# Shaping a minibinder against a bacterial DUF4313 protein

A phenylalanine sits on a strand of the target, a bacterial DUF4313 domain-containing protein, in a site it shares with glutamates, tyrosines and largely polar loops. The binder is a 74-residue minibinder that meets this site with two helices and the loop between them.

Target sequence: MKTFSIPFYKDMEFAFTTDTYAINGNTCIGIWCKEGDYIEPFANLTVNLDLPLIKNTAFIDVNNLDKRLISYLEKNGFIKCLKVTRRSGYVTYPLYRLELNKIKEYKF

Starting binder: MKIVQDFRGMVERSKEYIADAQNISTATYLYGRAVRRFLQIVREHDVSDEDIQYMKDLLAELGAKAGERIRELQ

Predicted structure:
């Protein structure tokens, strides 16, 4: 199983969880971190809007993520911007394609 | 106690991460992580009252840093 590191989070390793949102079955990607012996949730990569999606796409929770993390995931082939957005409340969420086979390789 | 020293190290690193947090959710998460780690330590180990207070003081300091960063990001 693989992990990744990001220079601005020294001494932390990262990996993913893959699941589905109970309400509509949309893909749910969580980001977990390991620091020393402790593994715990770090962030939610995806956000669930009231819009069914195909399995390998998701809206990304950009307002709650470090933009440098999003850039890292794009550059390293985990996600690709589809240049489609959806407004929910005061927030506009971008739609991304998820490289699920690669994402699933990264686990603790 | 080694677990308390490890906690101190995590708090010090979290101060650095909070100073560079790019949004309120990240700063809040980093503080929340330290609180959860403290509660786990106290639950799982026989920690003296002195060490508990020491860790609480570290959390207060981290919380002040998180609050400061959150105000900067608003």
């Amino acid at each position: 199983m693989k992990t990744f590191s990001i220079p601005f989070y020294k001494d932390m390793e990262f990996a993913f969880t893959t699941d589905t949102y109970a309400i509509n079955g949309n893909t749910c990607i969580g980001i977990w971190c390991k620091e020393g012996d402790y593994i715990e949730p770090f962030a939610n990569l995806t956000v669930n809007l009231d819009l069914p999606l195909i399995k390998n796409t998701a809206f990304i929770d950009v307002n709650n993520l470090d933009k440098r993390l999003i850039s890292y995931l794009e550059k390293n082939g985990f996600i690709k911007c589809l240049k489609v957005t959806r407004r929910s409340g005061y927030v506009t969420y971008p739609l991304y394609r998820l490289e699920l086979n690669k994402i699933k390789e990264y686990k603790f | 106690m080694k677990i308390v020293q490890d906690f101190r190290g995590m708090v010090e690193r979290s101060k650095e991460y909070i100073a560079d947090a790019q949004n309120i959710s990240t700063a809040t998460y980093l503080y929340g992580r330290a609180v959860r780690r403290f509660l786990q330590i106290v639950r799982e180990h026989d920690v003296s009252d002195e060490d508990i207070q020491y860790m609480k003081d570290l959390l207060a300091e981290l919380g002040a840093k998180a609050g400061e960063r959150i105000r900067e990001l608003q």

All structures and outcomes here come from computation, and none has been measured in the laboratory. Each candidate makes a swap in the running best binder and is compared with it.

## Candidate 1

What does T26->M do in the binder's second helix?

Prediction: Predicted affinity rises. Threonine only grazes target Y9 and N64, whereas methionine rests against target F42, probably because its longer nonpolar chain can reach the ring. Binder R37 also gains a salt bridge to target E35. The swap is carried forward.

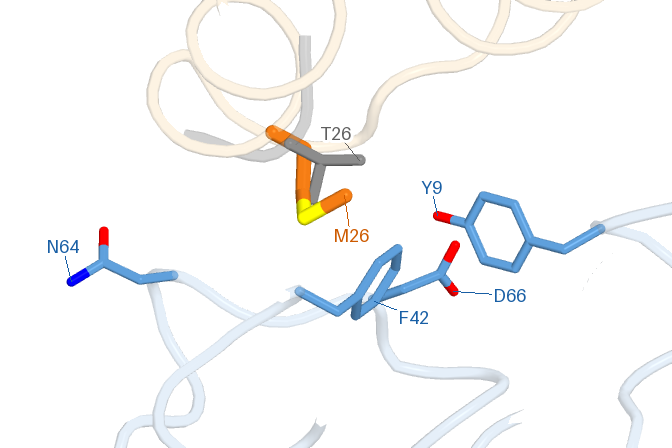
T26->M, with the old side chain in gray, the new one in orange, and target Y9, F42, N64 and D66 in blue. Each close-up shows one of several predicted models, with close polar atoms joined by dashes; only those that persist from model to model count as bonds in the text.

## Candidate 2

How does Q22->E fare in the binder's loop?

Prediction: It lowers predicted affinity and is dropped. Glutamine lies against target K67 and hydrogen-bonds to its backbone. Glutamate yields no reliable model of the complex, perhaps because it replaces a hydrogen-bond donor with a negative charge near target D66.

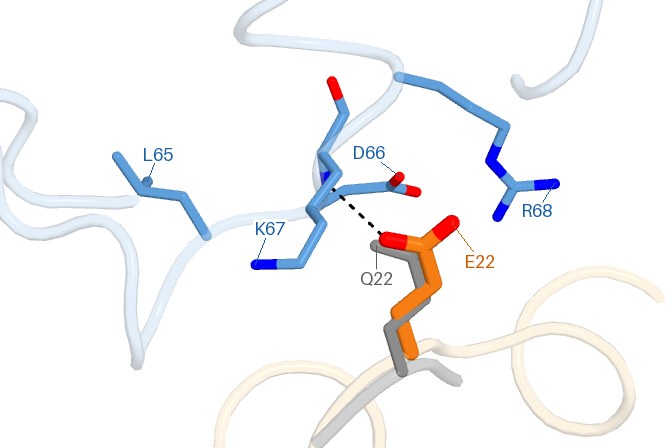
Q22->E beside target L65, D66, K67 and R68.

## Candidate 3

What follows from T28->G in the second helix?

Prediction: Predicted affinity falls, so threonine stays. Neither residue keeps contact with the target, but binder Y29 and R36 lose their hydrogen bond and salt bridge, respectively, to target E40. Flexible glycine may loosen the helix that carries them.

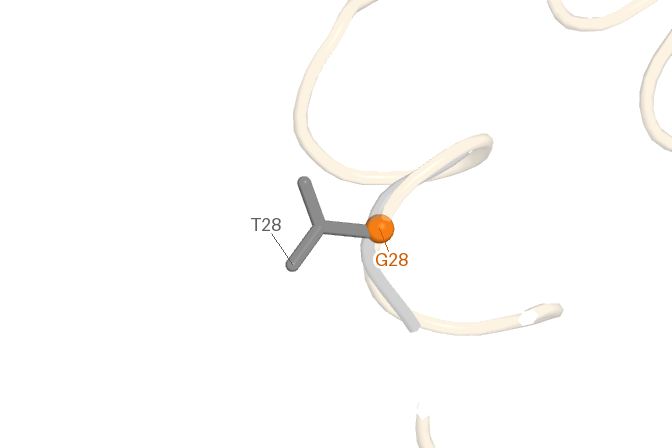
T28->G, with no target residue near enough to draw.

## Candidate 4

Does R13->K in the first helix make a difference?

Prediction: Yes, predicted affinity falls. Arginine forms a salt bridge with target E35, while the lysine variant cannot be placed with confidence. The charge is the same, so arginine's reach or forked tip may be what matters. Arginine is retained.

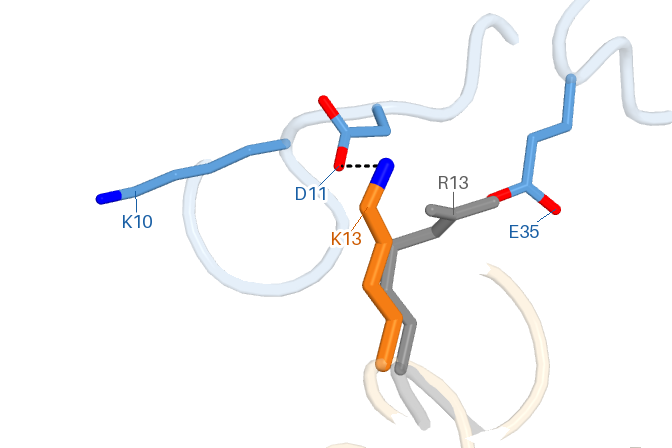
R13->K with target K10, D11 and E35.

## Candidate 5

What happens with Q22->M in the loop?

Prediction: The swap brings predicted affinity down and is set aside. Methionine resembles glutamine in size, but the variant's placement is uncertain. Losing the amide, and presumably the hydrogen bond to the backbone of target K67, may be responsible.

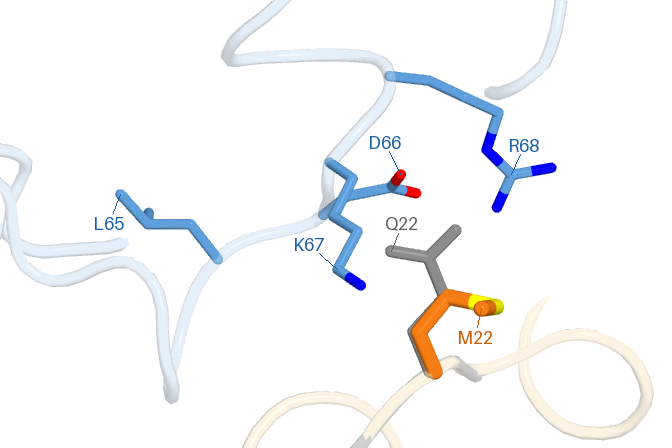
Q22->M near target L65, D66, K67 and R68.

## Candidate 6

And Q22->R at the same position?

Prediction: Predicted affinity falls sharply, and glutamine remains. No dependable bound arrangement emerges. Arginine may disturb the original contact with target K67 while bringing positive charge close to both that lysine and target R68.

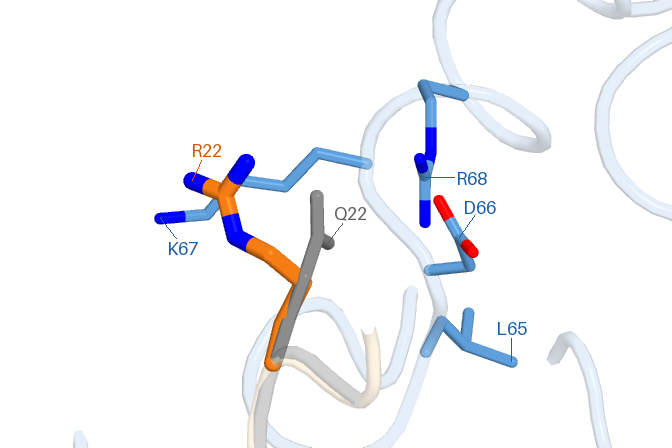
Q22->R, laid onto the earlier design's pose, with target L65, D66, K67 and R68.

## Candidate 7

How does the loop respond to N23->V?

Prediction: There is a large fall in predicted affinity. Asparagine nestles against target N64 and hydrogen-bonds to the backbone of target N63 and L65. Valine's branched side chain cannot form hydrogen bonds, which may explain why the model finds no convincing fit. Asparagine stays.

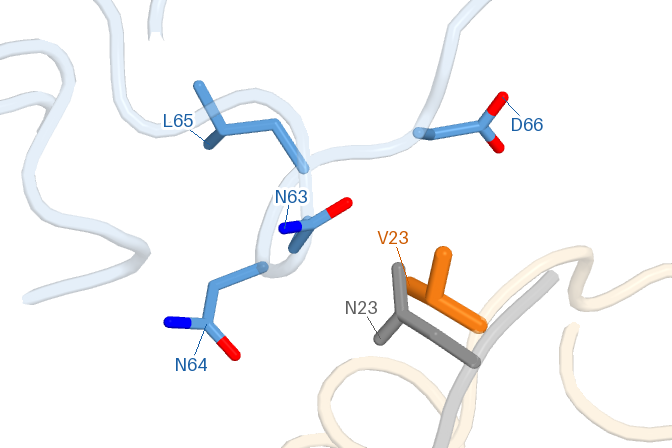
N23->V among target N63, N64, L65 and D66.

## Candidate 8

What comes of D6->R in the first helix?

Prediction: Predicted affinity rises sharply, making this the running best. Neither residue touches the target consistently. Elsewhere, binder R33 shifts its packing from target E40 to M12, and binder E44 gains a hydrogen bond to target Y38. These contacts hardly explain so large a gain, though a positive charge may suit the acidic site from a distance.

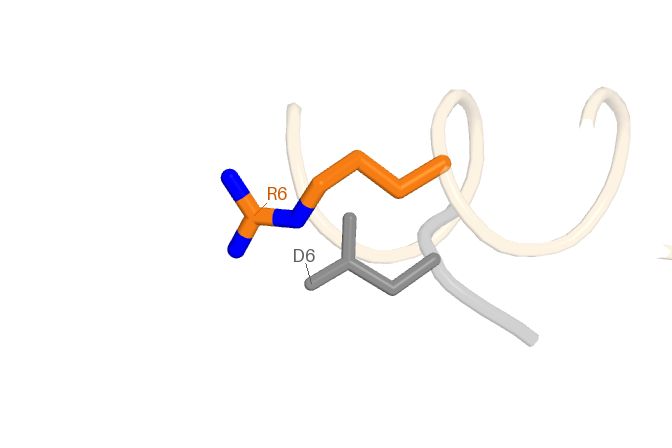
D6->R, with no target residue within drawing range.

## Candidate 9

What is the effect of Y17->L in the first helix?

Prediction: Predicted affinity falls steeply, and the swap is discarded. Tyrosine leans on target F8 and Y9 and hydrogen-bonds to target D11 and the K10 backbone. The leucine variant has no trustworthy placement, probably because it offers neither the broad ring nor the hydroxyl.

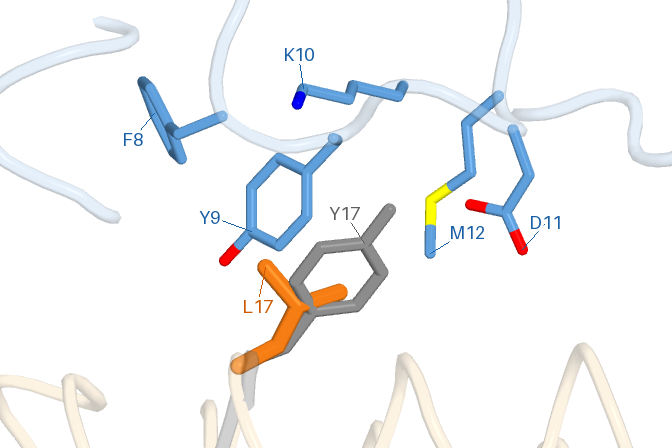
Y17->L, overlaid on the earlier design's pose, with target F8, Y9, K10, D11 and M12.

## Candidate 10

Where does Q22->Y in the loop lead?

Prediction: It leads to a fall in predicted affinity and is not kept. Glutamine contacts target D66 and K67. Tyrosine reaches R68 as well, and binder M10 gains contact with target E35, but the hydrogen bond to the K67 backbone disappears. The added packing apparently cannot replace it.

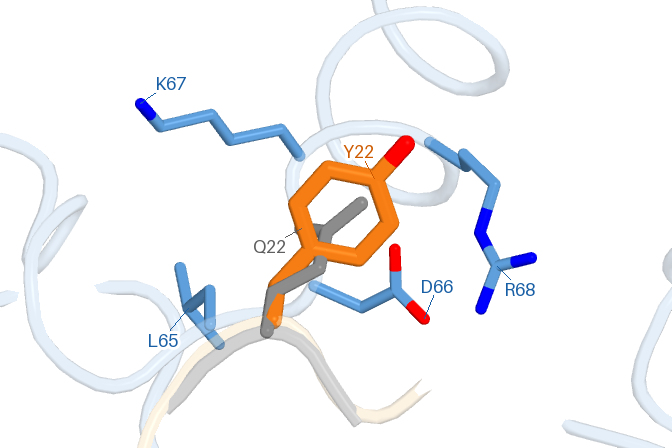
Q22->Y alongside target L65, D66, K67 and R68.

## Candidate 11

How does R37->L play out in the second helix?

Prediction: Predicted affinity falls a long way, so arginine is kept. It pairs with the charge of target E35 and lies along target Y38. With leucine the bound arrangement is unresolved, suggesting that a short nonpolar chain cannot substitute for the salt bridge.

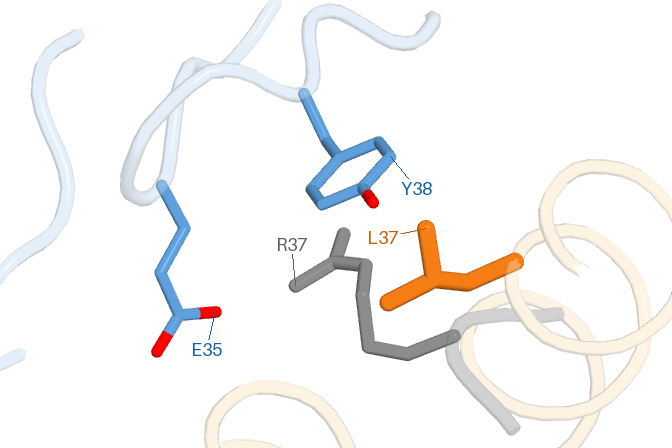
R37->L with target E35 and Y38.

## Candidate 12

What does M10->Y change in the first helix?

Prediction: The result is a steep fall in predicted affinity, and methionine stays. Methionine only brushes target D11 and E35, whereas tyrosine presses on E35 and hydrogen-bonds to target E40. Binder R6 and R33 gain salt bridges to target D37 and E40, respectively.

Meanwhile, binder Y29 loses its hydrogen bond to target E40, and binder Q22 and R33 stop packing against target K67 and M12. This mix of gains and losses does not account for the size of the fall.

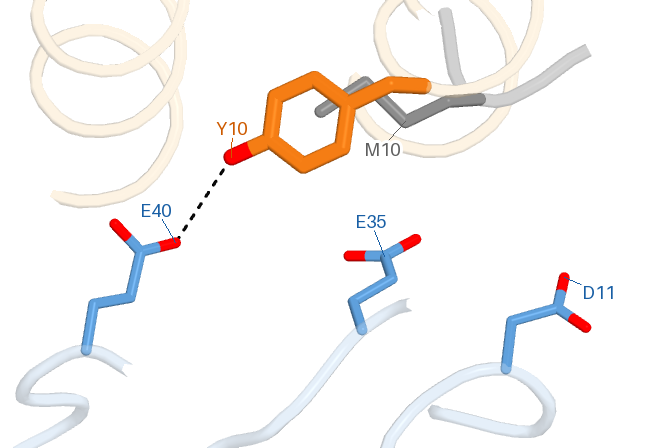
M10->Y near target D11, E35 and E40.

## Candidate 13

What about Q22->F in the loop?

Prediction: Predicted affinity falls, leaving the running best as it is. Phenylalanine extends glutamine's contact with target D66 and K67 to R68 but, like tyrosine, gives up the K67 backbone hydrogen bond, a likely cost. Binder M26 gains contact with target Y9, while binder R33 leaves target M12.

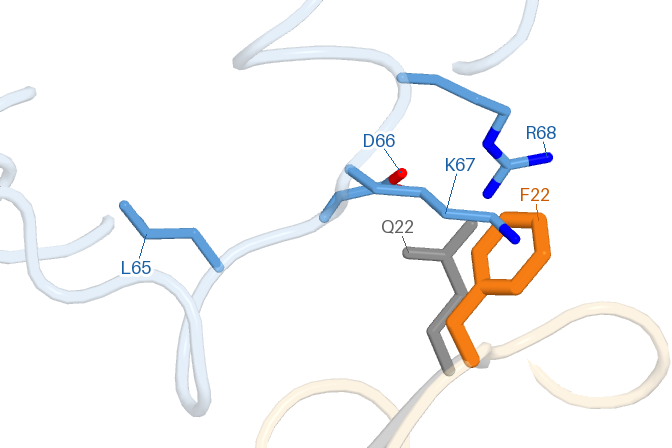
Q22->F beside target L65, D66, K67 and R68.

## Candidate 14

Does Y29->F in the second helix make a difference?

Prediction: Yes, predicted affinity rises, and the swap is adopted. Removing the hydroxyl ends a hydrogen bond to target E40, but the ring keeps target F42 and adds target C33, nonpolar neighbors that may suit it better. Binder R37 gains a salt bridge to E40, which could also help, while binder R33 loses contact with target M12.

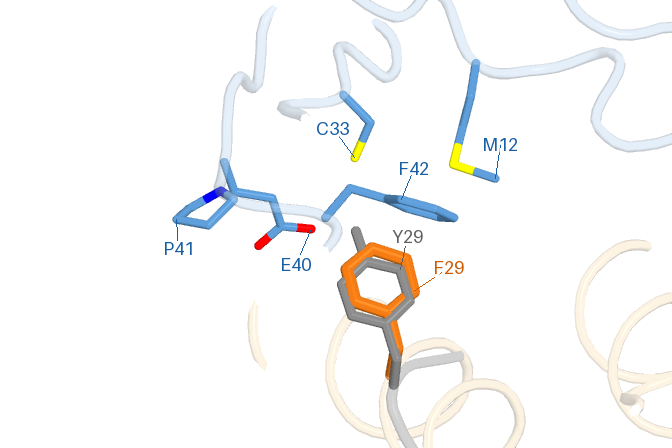
Y29->F among target M12, C33, E40, P41 and F42.

## Candidate 15

How does L30->F fare, one residue along the helix?

Prediction: The swap raises predicted affinity and joins the running best. Leucine scarcely reaches target Y9, while phenylalanine settles against both Y9 and M12, probably filling spare room. Binder F29 also meets target M12, binder M10 meets target E35, and binder Q22 hydrogen-bonds to target D66.

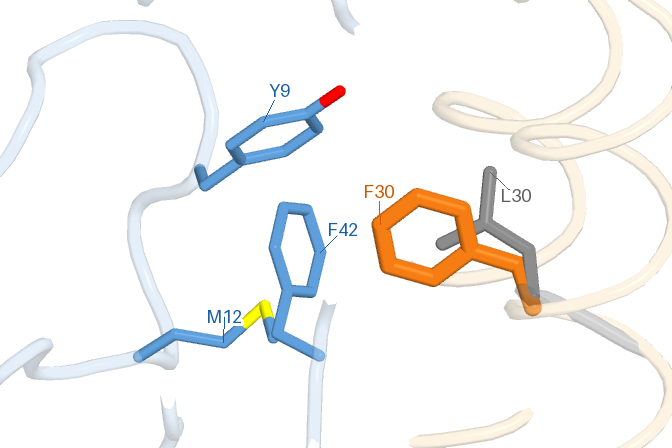
L30->F with target Y9, M12 and F42.

## Candidate 16

What results from Q40->M in the second helix?

Prediction: Predicted affinity holds about level, and glutamine is retained. Both side chains rest on target Y38, so this contact seems not to require an amide. Binder Y17 loses its hydrogen bond to the target D11 backbone and binder R37 its salt bridge to target E40, with little net effect.

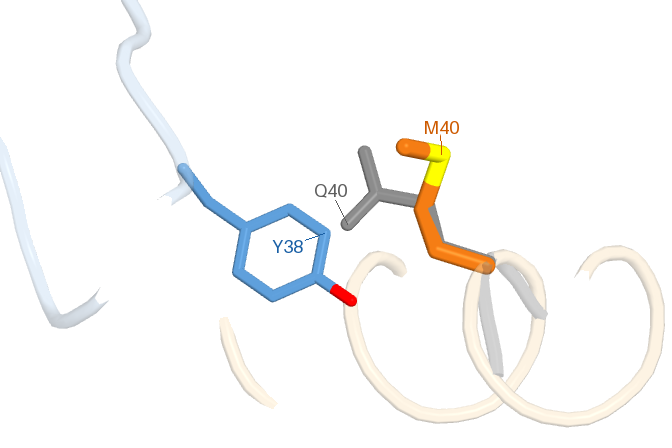
Q40->M next to target Y38.

## Candidate 17

What happens with M26->D in the second helix?

Prediction: Predicted affinity falls heavily, so methionine stays. It sits against target F42, whereas aspartate leaves the complex without a credible model. A short, charged side chain is probably costly to bury beside an aromatic ring.

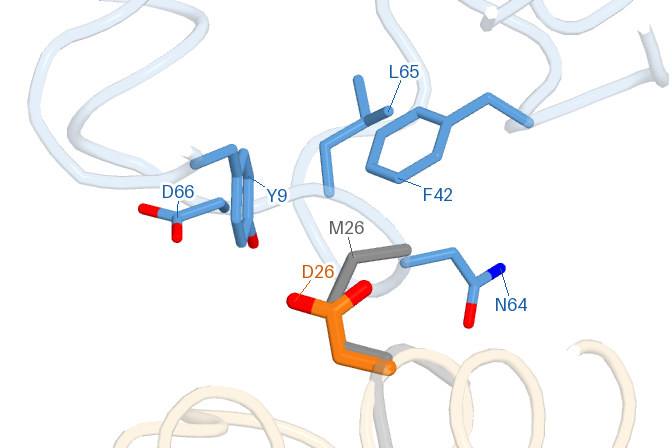
M26->D, superimposed on the earlier design's pose, with target Y9, F42, N64, L65 and D66.

## Candidate 18

How does the second helix take R37->A?

Prediction: A large fall in predicted affinity rules the swap out. Arginine forms salt bridges with target E35 and E40 and lies against Y38, while alanine merely skims Y38. Hydrogen bonds from binder Y17 to the target D11 backbone and from binder E44 to Y38 also go. Binder R13 pairs with E35, but that appears insufficient.

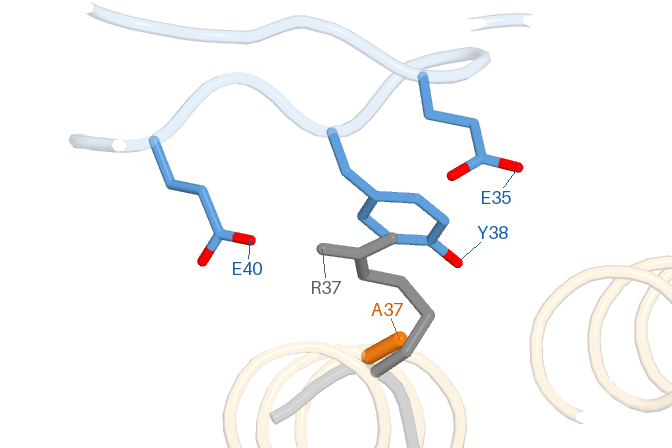
R37->A with target E35, Y38 and E40.

## Candidate 19

What does D20->E do in the first helix?

Prediction: Predicted affinity is essentially unchanged, and aspartate remains. Its salt bridge to target R68 gives way to contact between the longer glutamate and target F8, apparently an even trade.

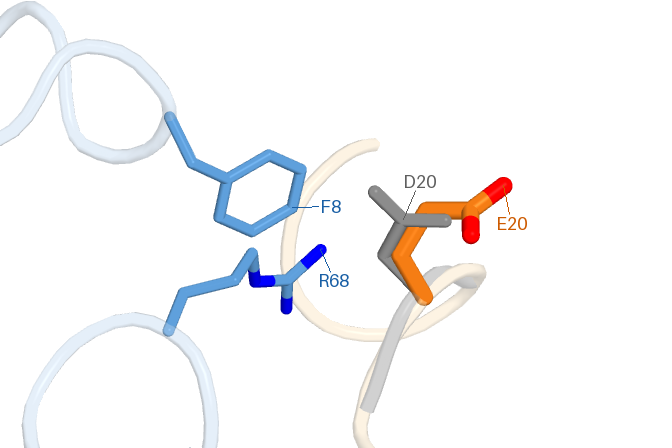
D20->E with target F8 and R68.

## The resulting design

The overall best is candidate 15, carrying D6->R/T26->M/Y29->F/L30->F. Its predicted affinity is far above that of the starting binder, and its interface is modelled with confidence.

Final binder: MKIVQRFRGMVERSKEYIADAQNISMATFFYGRAVRRFLQIVREHDVSDEDIQYMKDLLAELGAKAGERIRELQ

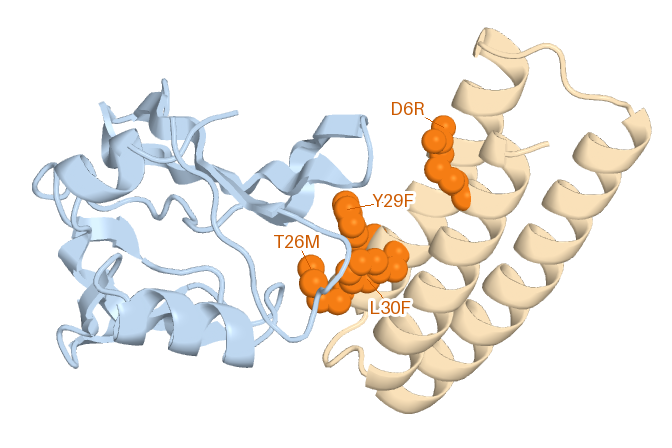
The whole final complex, with the target in pale blue, the binder in pale orange and the side chains that differ from the start as orange spheres.

## What does this target want from a binder?

The predictions favor a nonpolar center on the binder's second helix: methionine at position 26 and phenylalanines at 29 and 30, which together cover target F42, Y9, M12 and C33. Beside it they favor arginine, especially binder R37, which pairs with target E35 and E40. Arginine also beats lysine at binder position 13 and aspartate at 6, although position 6 has no lasting target contact.

Around that center, the models prefer specific hydrogen bonding: binder Y17 to target K10 and D11, and the amide-bearing binder Q22 and N23 to the target stretch from N63 to K67. Binder positions 20 and 40 look more tolerant, accepting glutamate and methionine, respectively.

The predictions argue against aspartate at binder position 26, glycine at 28, tyrosine at 10, and leucine or alanine at 37. They also discourage giving up the hydrogen-bonding side chains at 17, 22 and 23, even when, as at 22, a larger ring touches more of the target.